The target, a RelE/ParE family toxin from a type II toxin-antitoxin system in Bacillaceae, presents a mixed surface. A greasy stretch of helix lies between an exposed strand edge and a cluster of acidic and polar side chains, so a binder must bury hydrocarbon while accommodating the charges around it. Every structure and binding effect described here is computed rather than measured.

Target sequence: MKVEWTETASNKLSEIKSELYSEQETAEYKVQLILEIEKTILQTGCLFPSRNYKNRNYVKVKPNIISYKYYPNKEIYLIVAFQHQRQNKRY

Starting binder, an 89-residue helical miniprotein: MERRTLVDQLLREFEAVRGRLESKYAEAQKRGGPISEKVVRIITEAMTLMAEVAEALRDLSLSTLILIAKIADKAFESAERKLDNILAQ

Folding the sequences together gives this model.
């Protein structure tokens, strides 16, 4: 199994900025976050499906909520949305 | 672009960045006195990022590698720019 990113989700992660940390520190955080997201998805699989959409799964990697689809024929999870939890979404 | 080609390109780029960082560290040593904590931190953080990405490269998909490569390139450029500014003073 591998994890892939849509351009939309990739752009959302890339747009993360910090007023407190340098570009270098923020980049290190982004890479570590990407690796943690993928590890969490591979460990979680399809345990937490969406109530509203077919083939939509969620994981939380603080403070972010990541949505992904499962494609067993291609043996991938495709990340389709990346959201900051600050918005208090109801699931 | 094939995934293996991108992996090989990233590893070659990491080796080049490491060489440039080591050269800037050597230049800082020539100034005399203790090397500043800021120079050490910039280099250590860049080397740590490089090692973490290199360890994971074989398991990452092409789309993940593209994303990480762009992020890492910007980080290394920022680190090198900061070191150059320090050494120019």
């Amino acid at each position: 199994m591998k994890v892939e990113w849509t351009e939309t989700a990739s752009n959302k992660l890339s747009e993360i900025k910090s007023e407190l940390y340098s570009e270098q520190e923020t980049a290190e955080y982004k890479v570590q976050l990407i690796l943690e997201i993928e590890k969490t998805i591979l460990q979680t699989g399809c345990l937490f499906p969406s109530r509203n959409y077919k083939n939509r799964n969620y994981v939380k990697v603080k403070p972010n909520i990541i949505s992904y689809k499962y494609y067993p024929n291609k043996e991938i999870y495709l990340i389709v949305a990346f959201q900051h939890q600050r918005q208090n979404k109801r699931y | 672009m094939e995934r293996r080609t991108l992996v090989d390109q990233l590893l070659r780029e990491f080796e080049a960045v490491r060489g440039r960082l080591e050269s800037k560290y050597a230049e800082a040593q020539k100034r005399g006195g203790p090397i500043s904590e800021k120079v050490v931190r910039i280099i250590t953080e860049a080397m740590t990022l490089m090692a973490e990405v290199a360890e994971a490269l074989r398991d990452l998909s092409l789309s993940t590698l593209i994303l990480i490569a762009k992020i890492a390139d910007k980080a290394f450029e920022s680190a090198e720019r900061k070191l150059d500014n320090i050494l120019a003073q």

Each round makes substitutions in the current lead, initially this starting design, and is compared with it.

## Round 1: Ser78Tyr

Ser78, on the binder's third helix, only grazes the target's Glu23 and Gln24. With Ser78Tyr, the prediction is essentially unchanged. The ring rests against target Ser22 and Gln24, but covering this polar patch apparently adds little, and serine stays.

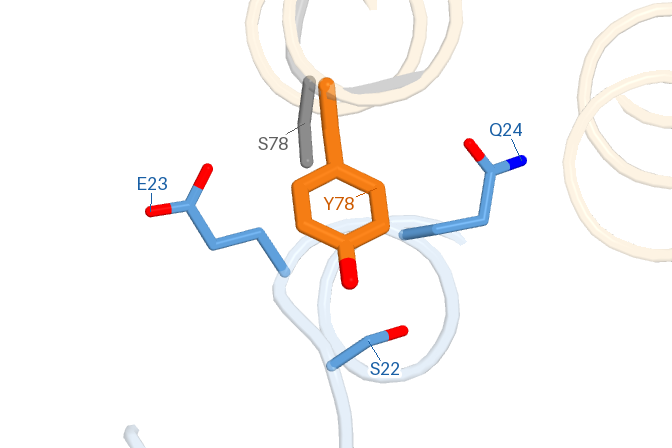
Ser78Tyr near target Ser22, Glu23 and Gln24, with the old side chain gray, the new one orange and target residues blue. Each close-up shows one of several predicted models, with close polar atoms joined by dashes; the text follows the consensus of the predictions, so the two can differ.

## Round 2: Ser61Arg

Ser61Arg alters a binder loop residue that hydrogen-bonds to the backbone of target Val3. The modelled interface deteriorates sharply, and the substitution is dropped. Arginine forms a salt bridge with target Glu4 but sits near the positive Lys2, and both it and binder Thr64 lose their bonds to Val3. The strand edge probably suits a small hydroxyl side chain better.

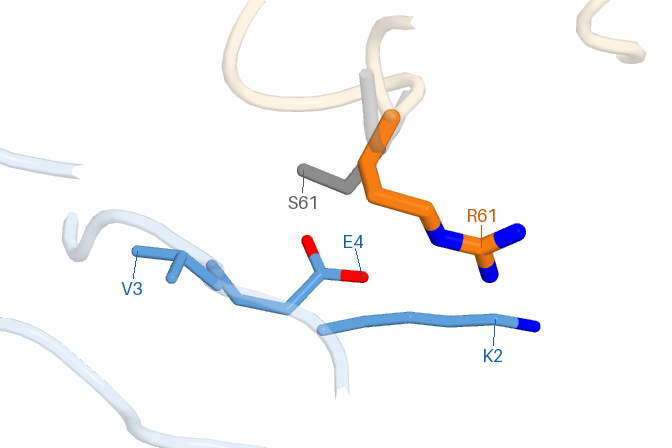
Ser61Arg beside target Lys2, Val3 and Glu4.

## Round 3: Thr48Arg

On the binder's second helix, Thr48 hardly reaches target Glu28. Thr48Arg comes out ahead in the prediction and becomes the current lead. Arginine lies along Glu28 and forms a salt bridge with it, likely supplying the reach and positive charge that threonine lacks.

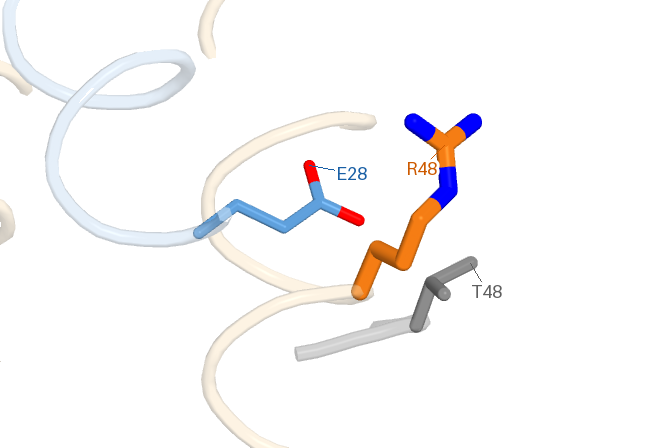
Thr48Arg with target Glu28.

## Round 4: Lys38Arg

Lys38Arg changes a second-helix residue with no lasting target contact. The modelled interface holds level. Arginine finds no partner either, so the lead keeps lysine.

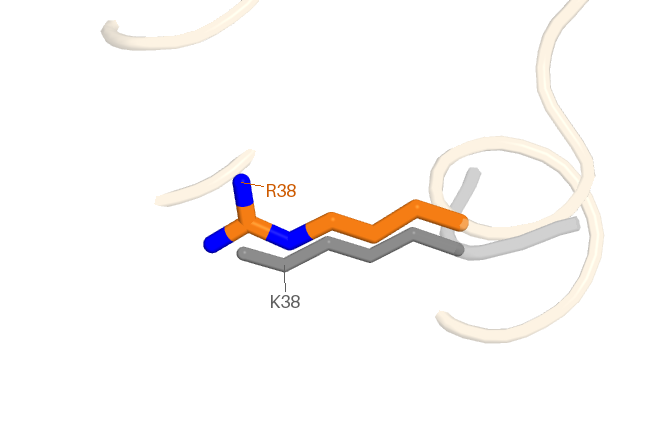
Lys38Arg, with no target residue close enough to draw.

## Round 5: Lys70Arg

Lys70, on the third helix, just brushes target Asn11. Lys70Arg makes no real difference to the prediction and is set aside. Arginine only skims target Ser10, Asn11 and Ser14, apparently trading one loose cation for another.

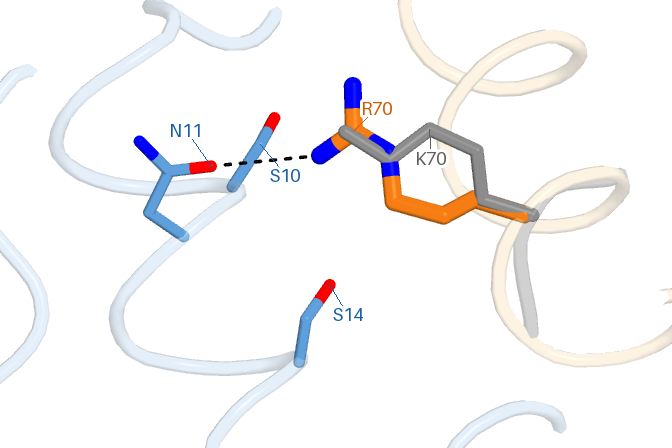
Lys70Arg near target Ser10, Asn11 and Ser14.

## Round 6: Glu45Ala

Glu45Ala trims a second-helix residue that hydrogen-bonds to target Ser22 but presses against the like-charged Glu25. The modelled interface improves, giving a new lead. Alanine nestles against target Gln24 and Glu25, while binder Ile42 and Ala75 also meet Gln24. Relief from charge repulsion and a closer fit plausibly outweigh the lost bond.

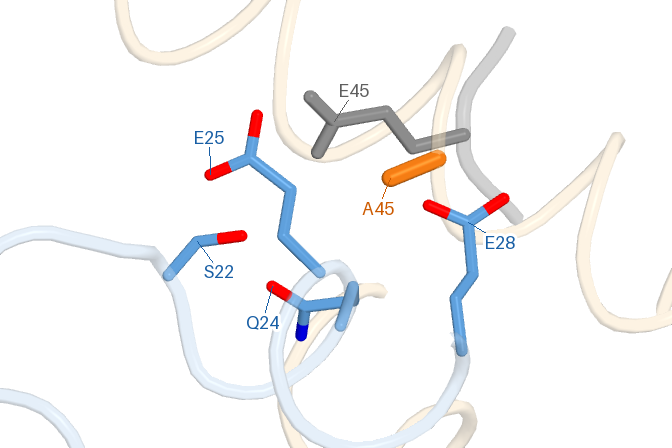
Glu45Ala among target Ser22, Gln24, Glu25 and Glu28.

## Round 7: Lys70Phe

Lys70Phe puts an aromatic ring where lysine brushes target Asn11. This design comes out behind in the prediction, so lysine remains. The ring leans on target Ser14, while the distant salt bridge between binder Arg41 and target Glu25 disappears. The binder may be shifting, though the local contacts do not explain why.

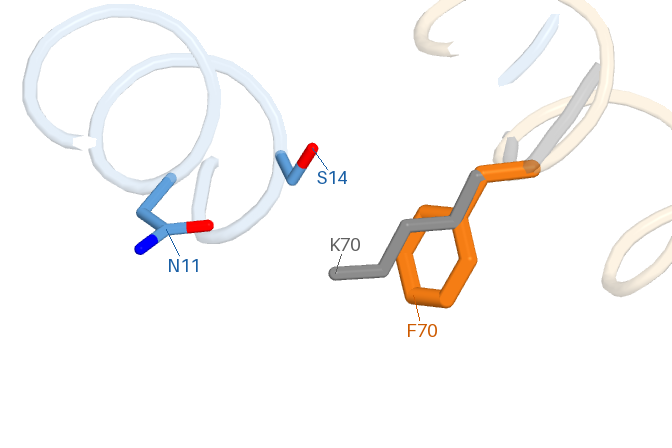
Lys70Phe near target Asn11 and Ser14.

## Round 8: Ala46Arg, Arg48Tyr, Asp59Thr, Ser63Thr

In the lead, Ala46 and Asp59 graze target Gln24 and Lys2 respectively, Arg48 pairs with Glu28, and Ser63 bonds to the backbone of Trp5. The combination falls far behind in the prediction and is discarded. Arg46 takes over Glu28 and Thr63 keeps the backbone bond, but Tyr48 loses contact and binder Arg41 releases Glu25. Crowding by Arg46 could be responsible, although no substitution is isolated.

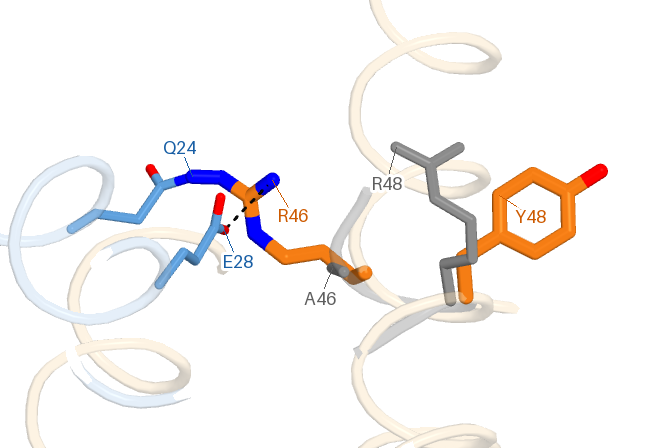
Ala46Arg and Arg48Tyr near target Gln24 and Glu28, with the old binder laid onto the new pose.

## Round 9: Ala45Ser, Ala46Tyr, Leu67Lys, Ile68His

Ala45 and Ala46 sit by target Gln24. Leu67 rests against target Trp5, Ser10 and Ile34, and Ile68 against Val31 and Ile34. With these substitutions, the modelled interface deteriorates severely, and the lead stands. The binder cannot be placed reliably, so new contacts are unknown. Pushing polar groups into a hydrophobic patch is a plausible cause, but any of the changes could contribute.

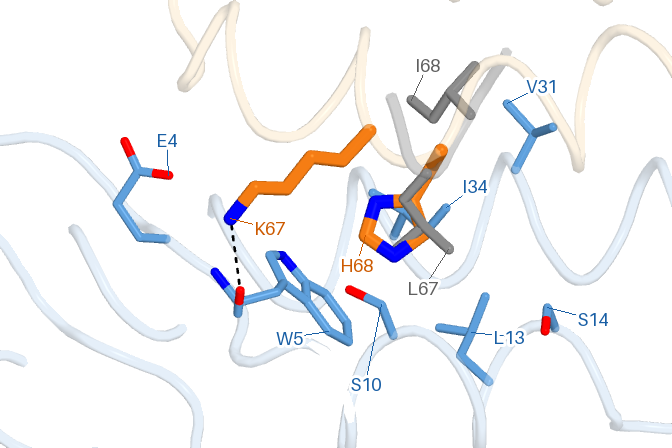
Leu67Lys and Ile68His, with target residues including Trp5, Val31 and Ile34.

## Round 10: Val53Met, Asp59Trp, Lys74Arg, Ala75Val

Val53 touches target Val31, Asp59 and Lys74 skim Lys2 and Glu23 respectively, and Ala75 lies against Gln24 with a backbone hydrogen bond. The variant lands well behind in the prediction and is not kept. Arg74 gains a salt bridge to target Glu23, but binder Arg48 loses its own, Met53 loosens from Val31, and Trp59 finds no partner. Val75 reaches target Ala27 without the backbone bond, so added bulk may be disturbing the fit.

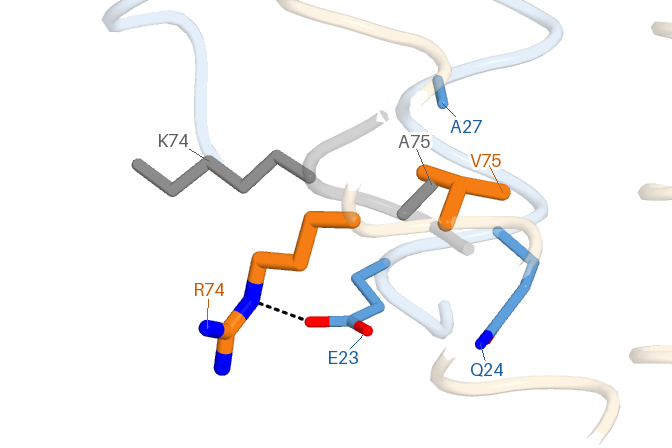
Ala75Val and Lys74Arg near target Glu23, Gln24 and Ala27.

## Round 11: Arg41Lys, Ile42Ala, Asp59Glu, Ala75Asp

Arg41 pairs with target Glu25, Ile42 and Ala75 contact Gln24, and Asp59 lies at the fringe by Lys2. The modelled interface deteriorates markedly, leaving the lead in place. Lys41 scarcely reaches Glu25, and Asp75 sits against target Gln24 and Ala27 without the backbone bond. Losing a salt bridge while adding an acid near an acidic surface could explain this, though the effects cannot be separated.

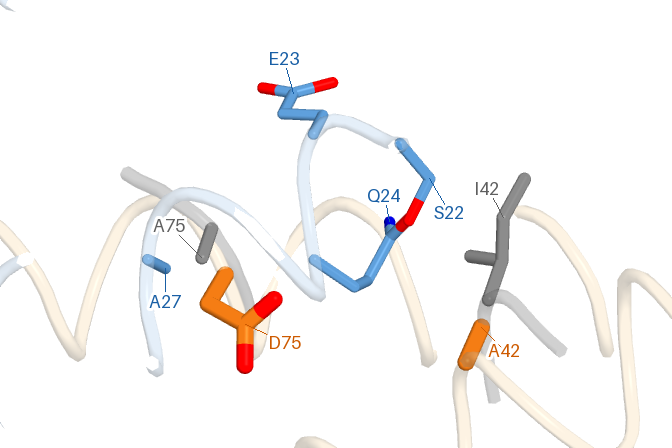
Ala75Asp and Ile42Ala near target Ser22, Glu23, Gln24 and Ala27.

## Round 12: Leu10Met, Leu49Met, Glu52Thr, Lys70Arg

Leu10 is away from the interface, Leu49 covers target Ala27, Glu28 and Val31, Glu52 sits near the like-charged Glu28, and Lys70 brushes Asn11. Together, the substitutions come out ahead in the prediction, and all enter the current lead. Met10 remains uninvolved and Met49 covers the same patch. Thr52 hydrogen-bonds to target Gln32, while Arg70 forms a salt bridge with Glu7 and a hydrogen bond with Asn11. Removing another repulsive acid may help, but credit belongs to the group, especially as Lys70Arg alone was neutral earlier.

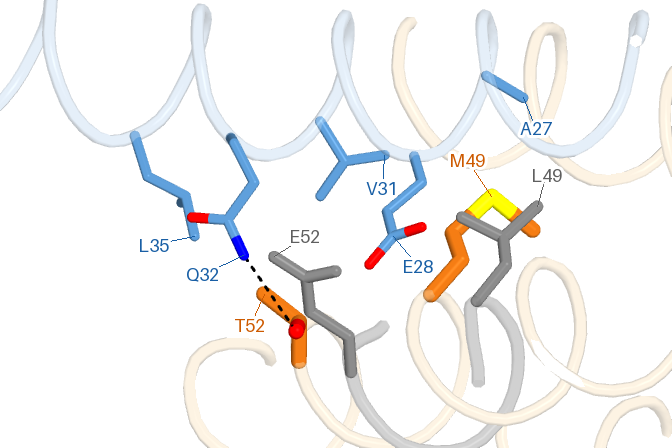
Leu49Met and Glu52Thr facing target Ala27, Glu28, Val31, Gln32 and Leu35.

## Round 13: Arg31Lys

Arg31, on the binder's first helix, makes no steady contact with the target. Arg31Lys leaves the prediction where it was. Lysine is equally remote and is not adopted.

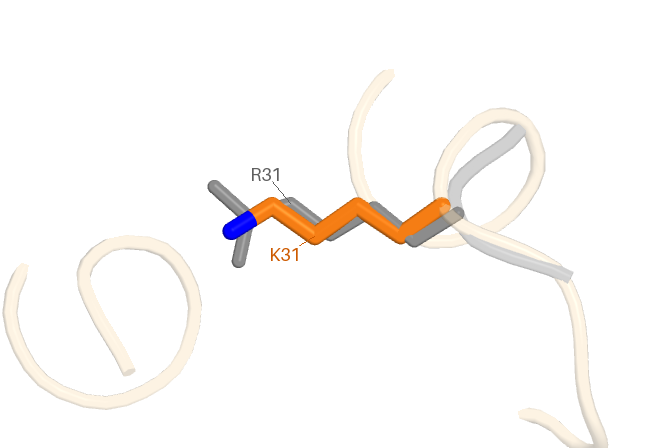
Arg31Lys, with no target residue near enough to show.

## Round 14: Val53Ala

Val53Ala shortens a second-helix side chain resting on target Val31. The modelled interface is about as good as before, and valine stays. Alanine hardly reaches Val31 and binder Thr52 loses its bond to Gln32, suggesting that neither contact is essential.

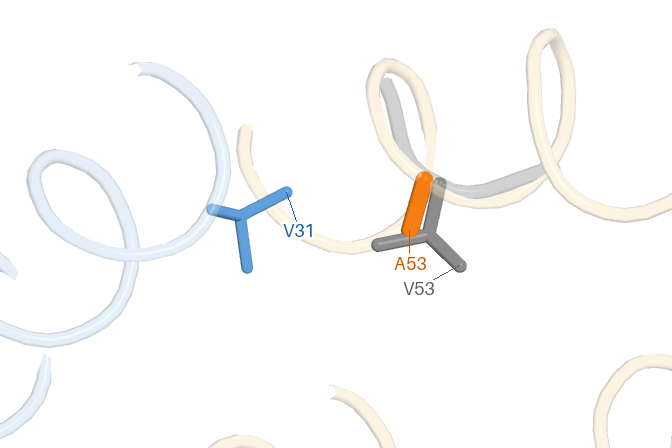
Val53Ala opposite target Val31.

## Round 15: Arg70Tyr

Arg70Tyr replaces the binder's link to target Glu7 and Asn11. The designs finish roughly even in the prediction, so arginine is retained. Tyrosine gives up those bonds and settles against target Ser14, implying that they are replaceable. Contacts do not explain why phenylalanine fared worse in an earlier lead.

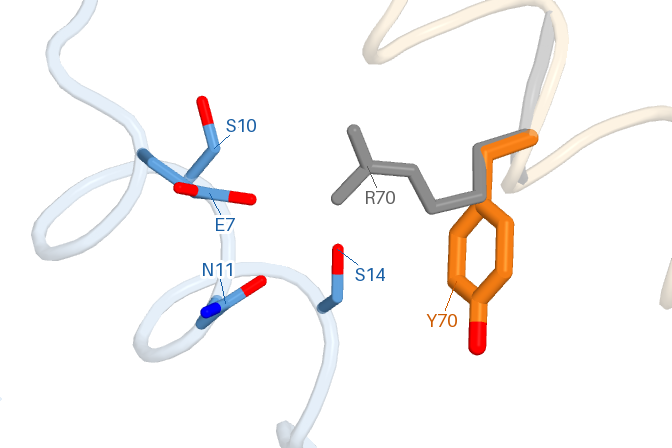
Arg70Tyr near target Glu7, Ser10, Asn11 and Ser14.

## Round 16: Ile42Leu, Arg48Leu, Ile71Val, Ala75Lys

Ile42 and Ala75 meet target Gln24, Arg48 lies along Glu28, and Ile71 contacts Ala27 and Lys30. The modelled interface deteriorates greatly, and the set is rejected. Lys75 pairs with target Glu23 and Val71 touches Ser14 and Lys30, but Leu48 loses contact, and binder Arg41 and Ala45 let go of Glu25. The combined changes seem to reseat the binder on the acidic cluster.

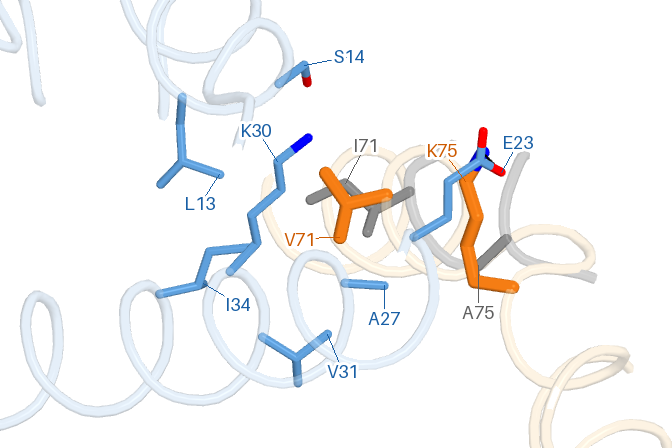
Ile71Val and Ala75Lys, with target residues including Ser14, Glu23, Ala27 and Lys30.

## Round 17: Ala45Ser, Val53Thr, Asp59Glu, Ala79His

Ala45 touches target Gln24 and Glu25, Val53 meets Val31, Asp59 skims Lys2, and Ala79 rests on Gln24. The prediction shows no clear change, and the lead is kept. Ser45 hydrogen-bonds to target Glu28, while Thr53 and His79 make only glancing contacts. Gains and losses may cancel, with position 45 still small and uncharged.

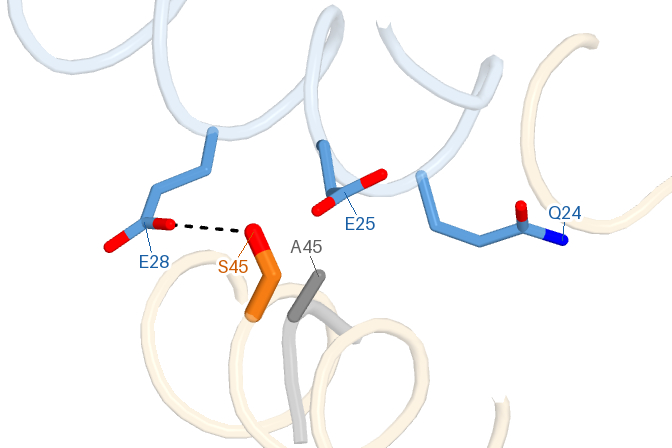
Ala45Ser beside target Gln24, Glu25 and Glu28.

## Round 18: Thr52Tyr

Thr52 hydrogen-bonds to target Gln32. With Thr52Tyr, the modelled interface neither improves nor deteriorates appreciably, so threonine stays. Tyrosine keeps that bond and lies against target Glu28 and Gln32, suggesting room for neutral side chains of quite different sizes.

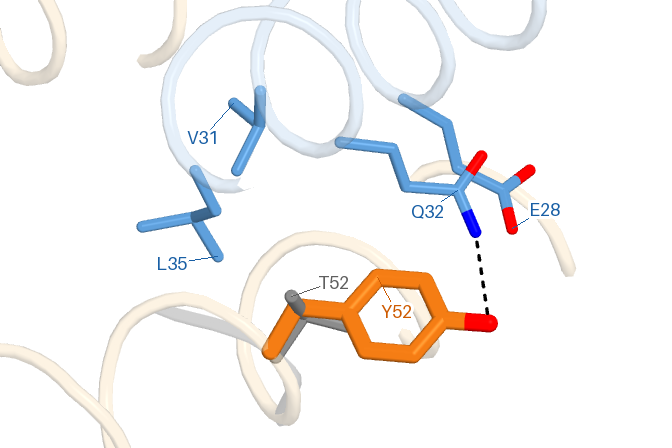
Thr52Tyr near target Glu28, Val31, Gln32 and Leu35.

## What the target asks of a binder

The best design comes from round 12 and carries Leu10Met, Glu45Ala, Thr48Arg, Leu49Met, Glu52Thr and Lys70Arg. It comes out far ahead of the start in the prediction, with a confidently modelled interface.

Final sequence: MERRTLVDQMLREFEAVRGRLESKYAEAQKRGGPISEKVVRIITAAMRMMATVAEALRDLSLSTLILIARIADKAFESAERKLDNILAQ

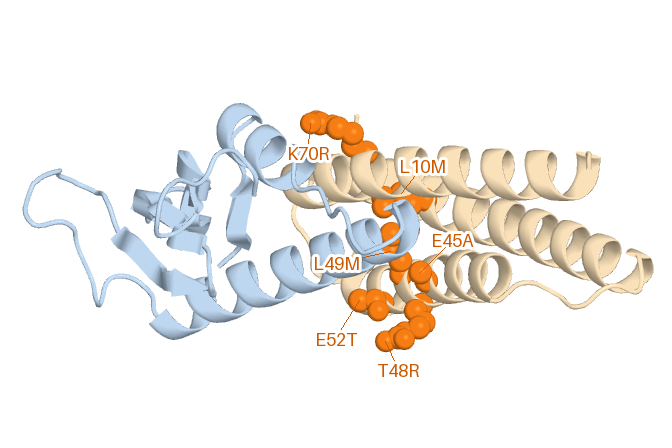
The final complex, with the target pale blue, the binder pale orange and side chains that differ from the start as orange spheres.

The predictions favor a hydrophobic center, with binder Met49, Ala56, Leu60, Leu67, Ile68 and Ile71 covering target Trp5, Ala27, Val31, Ile34 and Leu35. Along the strand, they favor small hydroxyl residues at binder positions 61, 63 and 64 that bond to the backbone of target Val3 and Trp5. Facing target Glu25 and Glu28, they favor arginine at binder positions 41 and 48, a small uncharged residue at 45 and probably a neutral one at 52.

They argue against acids facing those glutamates and arginine at 61. On the weaker evidence of combined substitutions, they also disfavor polar groups at 67 and 68 and anything larger than alanine at 46 or 75. A new salt bridge is a poor bargain in these models when the established contacts give way around it.